Researcher: A lone arginine stands among the acidic and hydrophobic side chains of a helical site on Tlp, a small, acid-soluble spore protein from Geobacillus sp. The binder is a nanobody, and each chain is numbered sequentially, with no antibody scheme.

The target is: MAHHRPKPDDRSDNVEKLQDMVQNTIENIEKAEETMQFASPEEREKIAEKNKRREEAIAAMRAEIKDEAAARENGYR

The starting nanobody is: EVQLVESGGGLVQPGGSLRLSCAASGFTFSFANMSWVRQAPGKGLEWVSYINAITDTTNYADSVKGRFTISRDNSKNTLYLQMNSLRAEDTASYYCARQYVRRPGYSVWGQGTLVTVSS

Co-folded model of the target and the binder:
Amino acid sequence: MAHHRPKPDDRSDNVEKLQDMVQNTIENIEKAEETMQFASPEEREKIAEKNKRREEAIAAMRAEIKDEAAARENGYR
Amino acid sequence: EVQLVESGGGLVQPGGSLRLSCAASGFTFSFANMSWVRQAPGKGLEWVSYINAITDTTNYADSVKGRFTISRDNSKNTLYLQMNSLRAEDTASYYCARQYVRRPGYSVWGQGTLVTVSS
């Protein structure tokens, strides 16, 4: 375990952390789509609904990434 | 229905350029990691280039570095491959493919577009 301390530039990690969270969520969508092929009609609908919420979360996180990236370019206003 | 449709292939002289397009539909393109993969006549598949949907990181096979550029336009649901300084050995069918985010492999393939580089 690496030792670390909070820094004024923690904002430089926010974009990368959010990007990682988005990619993890996309991976979960992919896994769910694979199981959908073998699921009952009722389970397919539940999986699709869960994936819709995952996509909404991704859209929110991508908007946050955009805001954080813009703040970084403007000198962390 | 999930689809990838390539276009832009054709006959070109050595040293020439082509731009391939890949139109995506039936899925959220802006979430998709994408690759170009090619198959020369009578040969196996060769990975060409990759672009990450979220970080925009790109990677290229050594055989095409400096000559090919992968890009995407999420507003048009389109992936591109700009191919410059083409050589005879670039002759192949070119496929776009949706890549899994955290593992090797492709979940969706296009039908391919033929590029022939010949004098």

How do they meet?

Modeller: Every structure and outcome here is predicted, and none is measured. That arginine, target R62, hydrogen bonds to the backbone of binder S30 in CDR1 and A53 in CDR2. Binder F31, I54 and V101 surround target I26. In CDR3, R102 and R103 form salt bridges with target D20 and E34, respectively. This is our first working design.

Researcher: Is F31→L with Y100→R worth synthesizing for tighter binding?

Modeller: No, it is predicted to bind worse. In CDR1, F31 rests against target I26, E55 and I58, while Y100 in CDR3 only grazes target E30 and E34. The double mutant has no reliable placement on the target, so its contacts are unknown, and neither mutation can take the blame alone.

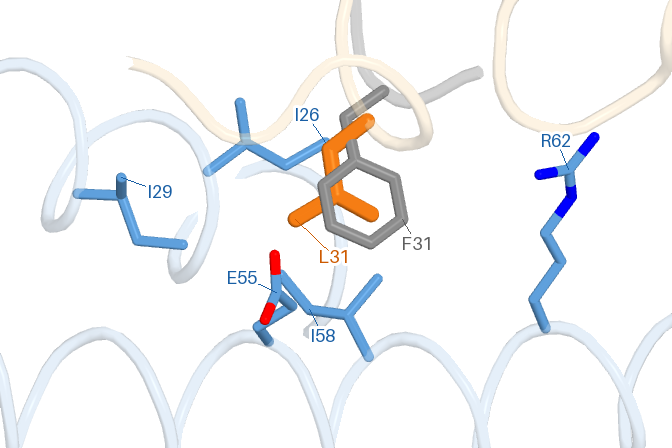
F31→L is shown near target I26, E55 and I58, with the old side chain gray, the new one orange and target residues blue. Each close-up shows one of several predicted models, with close polar atoms joined by dashes; the description keeps to bonds found in a majority of the models.

Researcher: Is S30→R an upgrade over the working design?

Modeller: No, it is a predicted downgrade. Binder S30 meets target R62 through its backbone, and the mutant gives no trustworthy complex. A positive charge so near the target's arginine may be repelled.

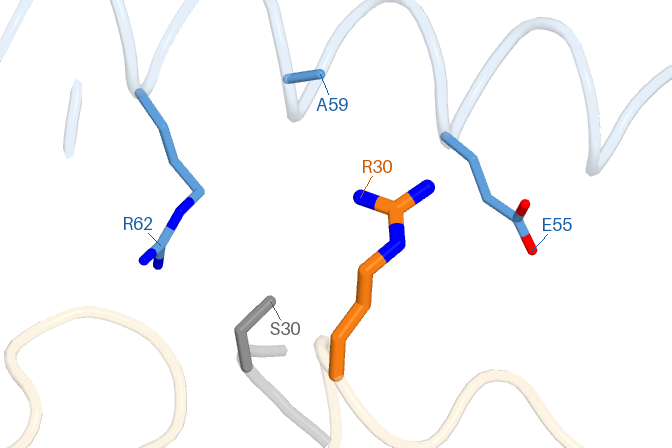
S30→R is shown beside target E55, A59 and R62.

Researcher: After I54→N, how well does the nanobody bind?

Modeller: Far less well, by prediction. I54 in CDR2 nestles among target Q19, V22, Q23, I26 and R62, and with asparagine no convincing arrangement emerges. I infer that this patch needs a hydrophobic partner, since burying an amide is costly unless it finds hydrogen bonds.

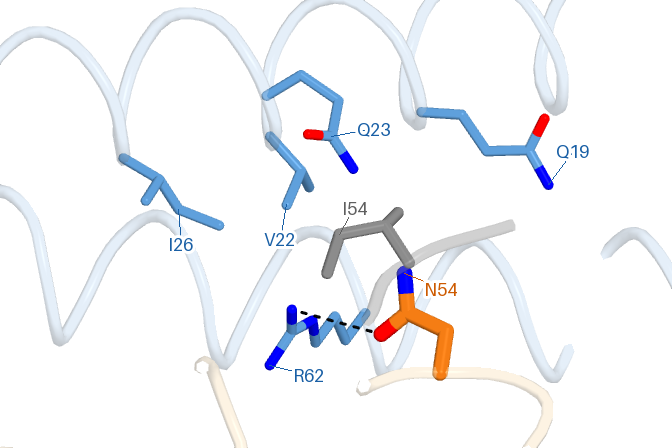
I54→N is shown among target Q19, V22, Q23, I26 and R62.

Researcher: Would T28→V leave binding unaffected?

Modeller: No, binding is expected to drop. T28 in CDR1 only brushes target E55, and the valine design cannot be placed with confidence. Valine replaces a hydroxyl with a methyl, which may suit an acidic neighbour poorly, but so faint a contact explains little.

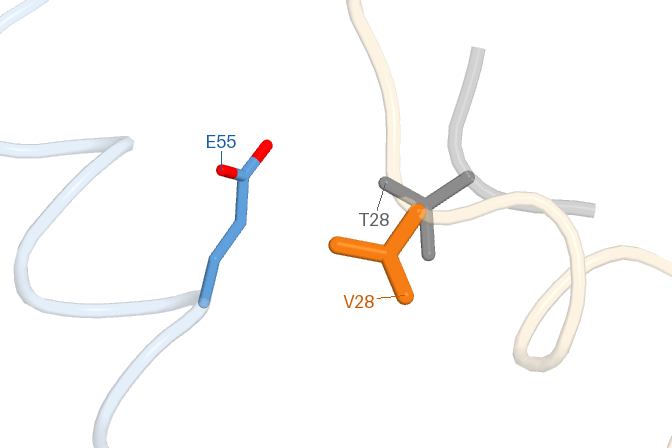
T28→V is shown next to target E55.

Researcher: Is the R103→E design worth making?

Modeller: No, it is predicted to bind far worse. Binder R103 pairs with target E34, and reversing its charge leaves no dependable complex. The likely reason is that attraction becomes repulsion along an acidic stretch of helix.

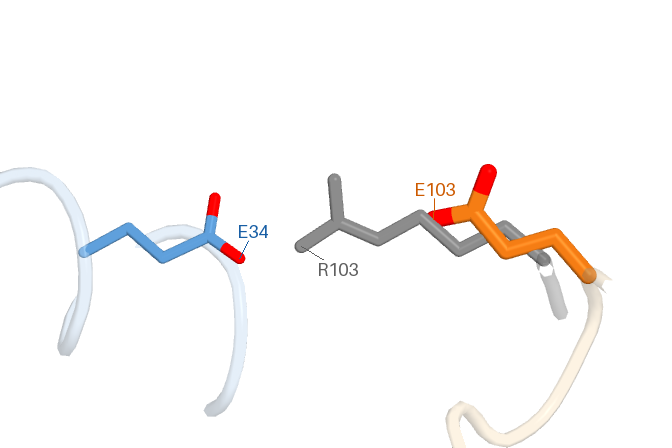
R103→E is shown with target E34.

Researcher: Does N52→S improve on the working design?

Modeller: No, the prediction is a step down. N52 in CDR2 hydrogen bonds to target Q23, whereas the serine design's placement is uncertain. Serine can also hydrogen bond, but it may be too short to span this gap.

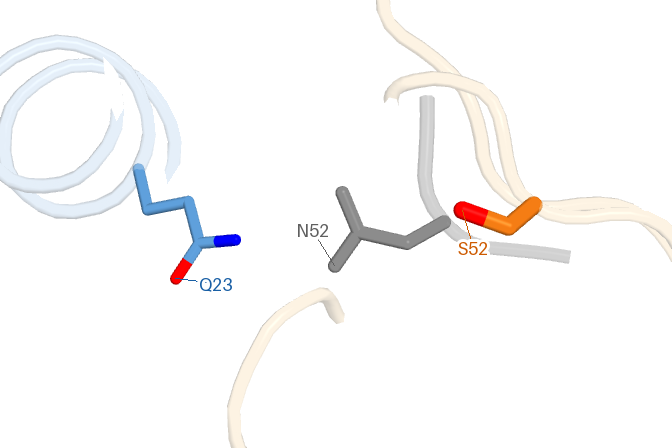
N52→S is shown with target Q23.

Researcher: How does binding fare after F31→Y?

Modeller: It is predicted to be weaker. Binder F31 lies against target I26, E55 and I58, and the tyrosine design has no well-defined fit. The added hydroxyl may crowd the site or sit too far out to find a partner.

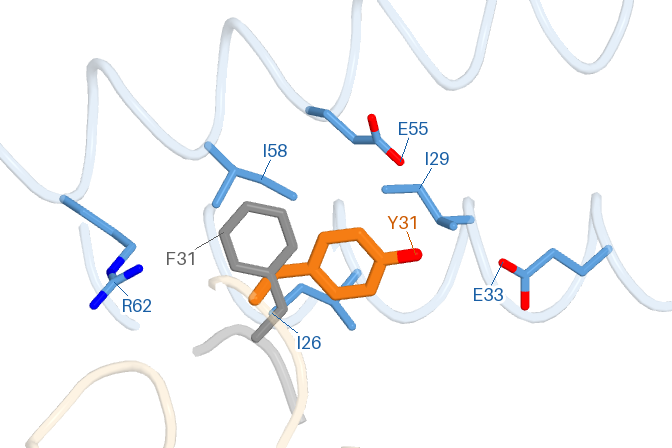
F31→Y is shown near target I26, E55, I58 and R62.

Researcher: Is it true that F31→N would make no difference?

Modeller: No, predicted binding rises, and this becomes the working design. Binder N31 still touches target I26 and I58, gives up the ring's contact with target E55, and adds a hydrogen bond to target R62. Binder T28 also gains a hydrogen bond to that E55. A compact amide seems to suit a hydrophobic patch with a charged rim, because it can engage both.

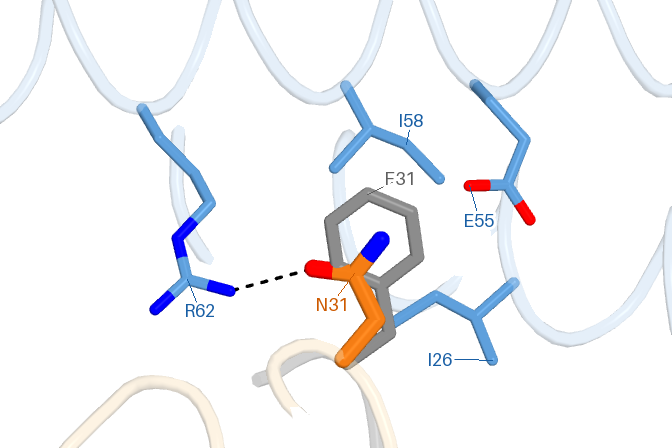
F31→N is shown among target I26, E55, I58 and R62.

Researcher: Would S30→M with R102→S be worth synthesizing?

Modeller: No, expect weaker binding. Binder M30 keeps the backbone bond to target R62 and leans against it, while binder I54 loses touch with that arginine. Binder S102 still touches target E27, but lacks R102's salt bridge and backbone hydrogen bond to target D20 and its bond to target N24. Those losses are a plausible cause, though this design cannot separate the two mutations.

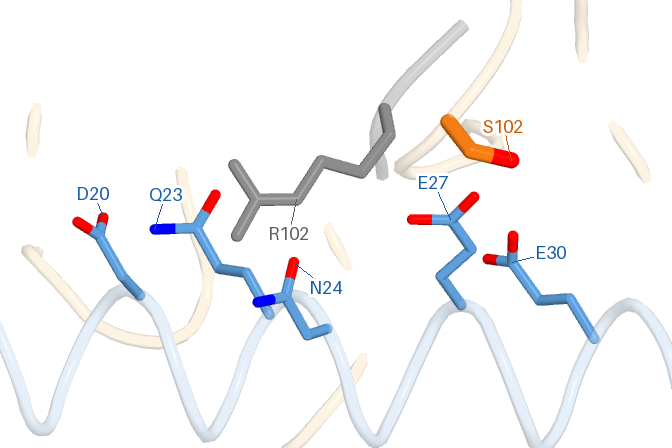
R102→S is shown with target D20, Q23, N24 and E27.

Researcher: Is Y100→G an upgrade?

Modeller: No, it is a large predicted downgrade. In the working design, Y100 lies against target E30, and the glycine design finds no credible placement. One lost contact hardly explains so much. Glycine may also loosen CDR3, which has to hold the next three residues against the helix.

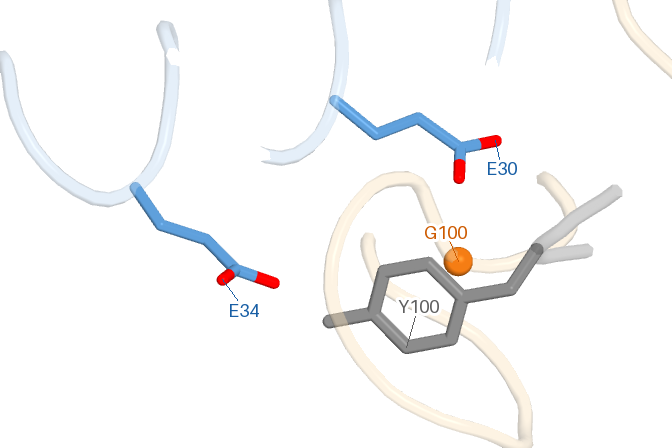
Y100→G is shown near target E30 and E34, with the variant laid onto the earlier design's pose.

Researcher: With S30→K and N31→F together, how well does it bind?

Modeller: Less well, according to the prediction. Binder K30 trades the backbone bond to target R62 for a salt bridge with target E55. The restored F31 touches target I26, I29, E55 and I58, but loses asparagine's bond to R62. Binder T28 switches from target E55 to E33, and binder I54 leaves target Q19 and takes over from A53 in making a backbone bond to target R62. The loops appear to shift, so a new salt bridge need not mean a net gain.

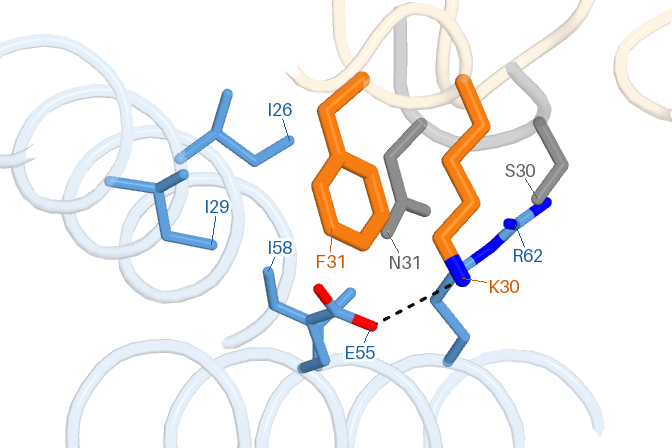
N31→F and S30→K are shown with target I26, I29, E55, I58 and R62.

Researcher: Would T55→I with V101→M leave binding as it is?

Modeller: No, computed binding rises, and both mutations join N31 in the working design. In CDR2, T55 rests on target Q19, whereas I55 only skims target Q19 and Q23. In CDR3, M101 keeps valine's contacts with target Q23 and I26 and its backbone bond to target E30, but loses target E27. Binder N31 gains a hydrogen bond to target E55, while binder I54 loses contact with target R62 and binder R98 loses a salt bridge with target E33. These contacts do not clearly explain the gain, and neither mutation earns the credit alone.

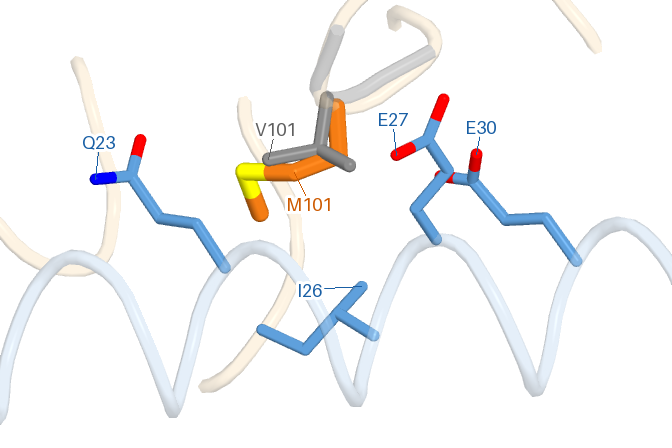
V101→M is shown against target Q23, I26, E27 and E30.

Researcher: Is N31→S worth making if I want tighter binding?

Modeller: No, it is expected to bind far worse. Binder S31 still touches target I26, but asparagine's hydrogen bonds to target E55 and R62 are gone. Binder T28 picks up target I29 and E33, while binder I54 loses target I26 and binder R102 loses target D20. Serine may be too short to tie down CDR1, letting the whole interface slip.

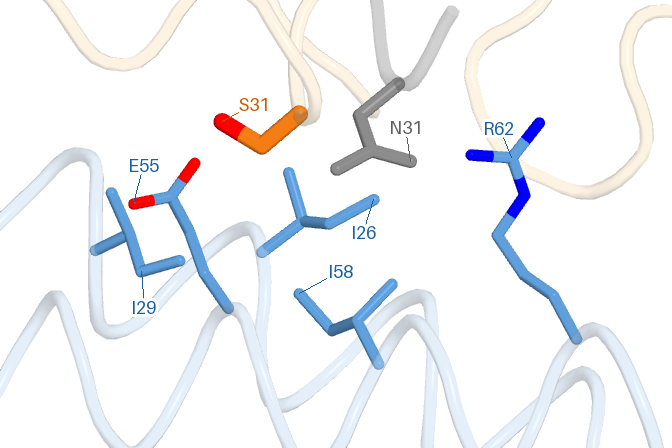
N31→S is shown near target I26, E55 and R62.

Researcher: Is R102→S on its own an upgrade?

Modeller: No, it is a steep downgrade in the prediction. Binder S102 touches and hydrogen bonds to target E27, but arginine's links to target D20 and N24 disappear, as does binder N31's bond to target R62. With the mutation now isolated, I infer that arginine's reach and charge supply something a short polar side chain cannot.

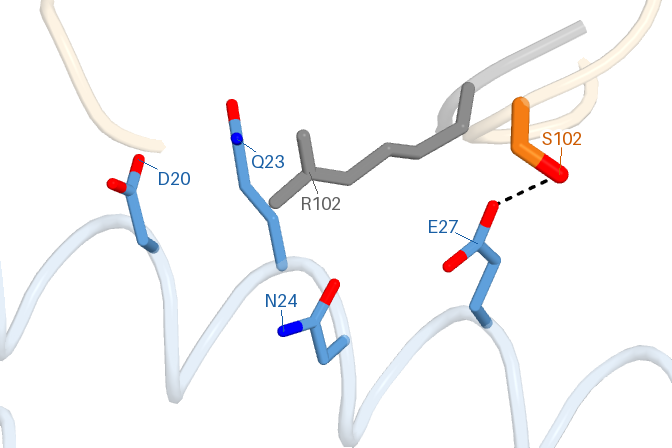
R102→S is shown beside target D20, Q23, N24 and E27.

Researcher: After S30→Y, how well does it bind?

Modeller: About as well as before, by prediction, so the working design keeps S30. Tyrosine preserves the backbone bond to target R62 and adds packing against it. There seems to be room for a neutral ring here, but no clear reward.

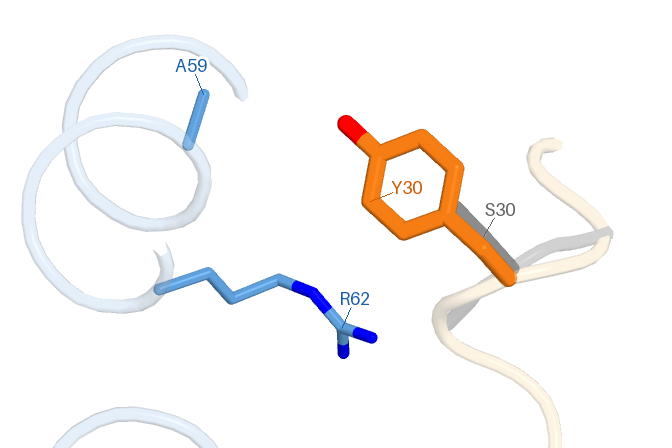
S30→Y is shown with target A59 and R62.

Researcher: Is it true that Y100→F leaves binding unaffected?

Modeller: Yes, predicted binding is essentially unchanged, and the mutation is not carried forward. Either ring makes only glancing contact with target E30 and E34. The hydroxyl looks dispensable, although the glycine result suggests that having a side chain matters.

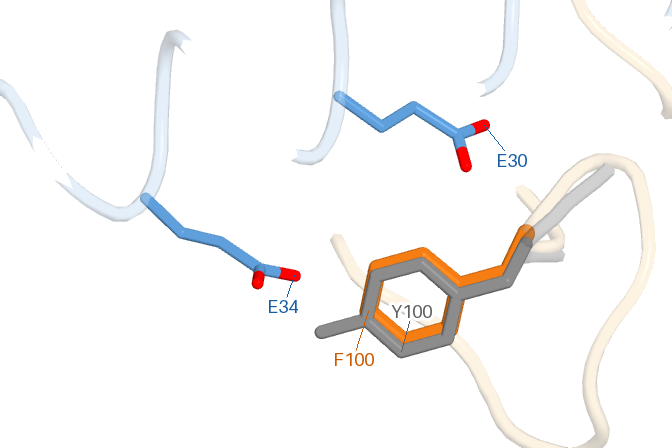
Y100→F is shown near target E30 and E34.

Researcher: Is Y100→R alone worth synthesizing?

Modeller: Yes, it is predicted to bind better, and it becomes the working design. Where tyrosine hardly reaches target E30 and E34, arginine forms a salt bridge with E34. Binder R103 adds a salt bridge to target E30 and contact with target K31, and binder M101 now touches target E27. In exchange, binder R102 loses its hydrogen bonds to target N24 and the D20 backbone, along with its E27 contact, but keeps its salt bridge. Extra positive charge seems to suit these glutamates. The same mutation fares worse alongside F31→L in the starting design, so a losing pair can contain a mutation that helps in another setting.

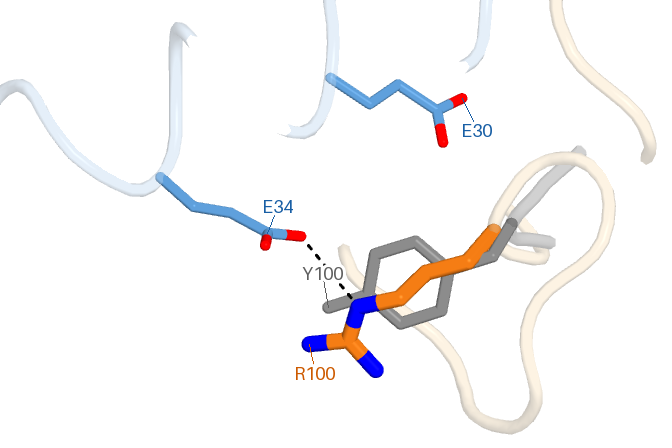
Y100→R is shown with target E30 and E34.

Researcher: Is N31→R an upgrade over that design?

Modeller: No, it is a large predicted downgrade. Binder N31 now touches target I26 and hydrogen bonds to target E55, and with arginine the complex is too uncertain to interpret. The long side chain may not fit, and target R62 may repel it despite the nearby glutamates.

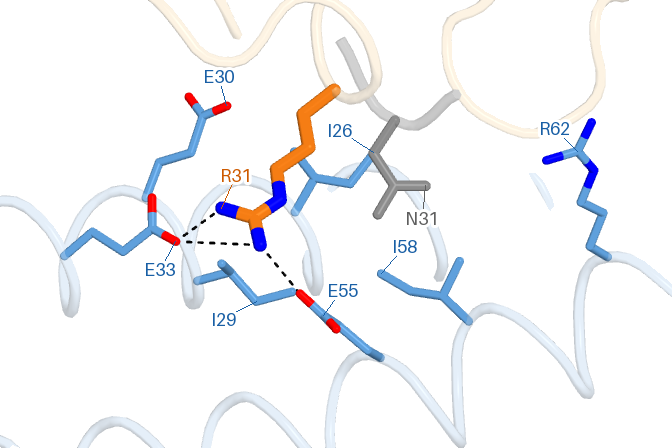
N31→R is shown among target I26, E33, E55, I58 and R62.

Researcher: How well does it bind after R102→P?

Modeller: Far less well, the prediction says. Binder R102 pairs with target D20 and lies along target Q23, while the proline design has no reliable fit. Proline removes the charge and reach, as serine does, and may also distort the loop.

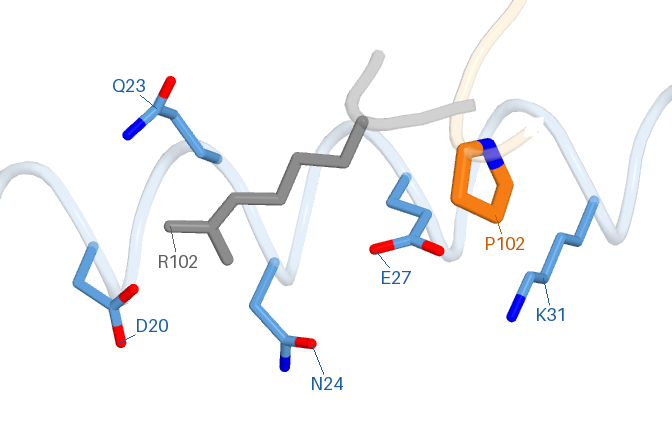
R102→P is shown near target D20, Q23, N24 and E27, with the variant laid onto the earlier design's pose.

Researcher: Which design is best overall?

Modeller: The one carrying F31→N, T55→I, Y100→R and V101→M. It is predicted to bind far better than the start, with moderate confidence in its modelled interface.

Its sequence is: EVQLVESGGGLVQPGGSLRLSCAASGFTFSNANMSWVRQAPGKGLEWVSYINAIIDTTNYADSVKGRFTISRDNSKNTLYLQMNSLRAEDTASYYCARQRMRRPGYSVWGQGTLVTVSS

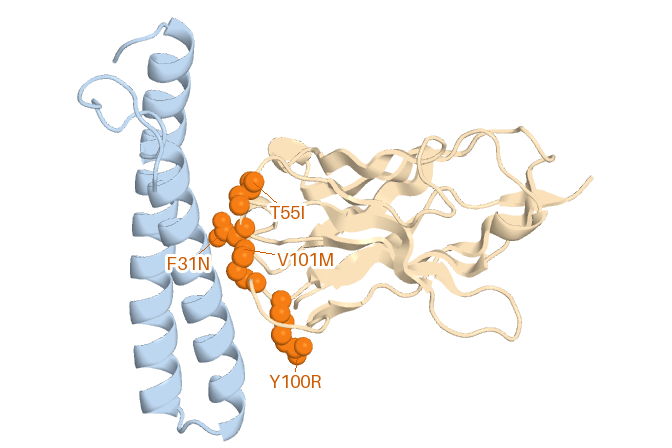
The whole final complex is shown with the target pale blue, the binder pale orange and the side chains that differ from the start as orange spheres.

Researcher: What does this target want from a binder?

Modeller: The predictions favor a positively charged CDR3 along the acidic helix, with binder R100 facing target E34, R102 facing target D20, and R103 facing target E30 and E34. They favor hydrophobic cover around target V22, Q23 and I26, supplied by binder I54 and M101, though the methionine is supported only in combination with binder I55.

They also favor polar side chains of the right length: binder N31 against target I26 and E55, T28 beside target E55, and N52 near target Q23. Binder position 30 meets target R62 through its backbone and accepts serine or tyrosine.

On the binder, they argue against positive charge at 30 or 31, a ring or serine in place of N31, valine at 28, asparagine at 54, glycine at 100, serine or proline at 102, and an acid at 103.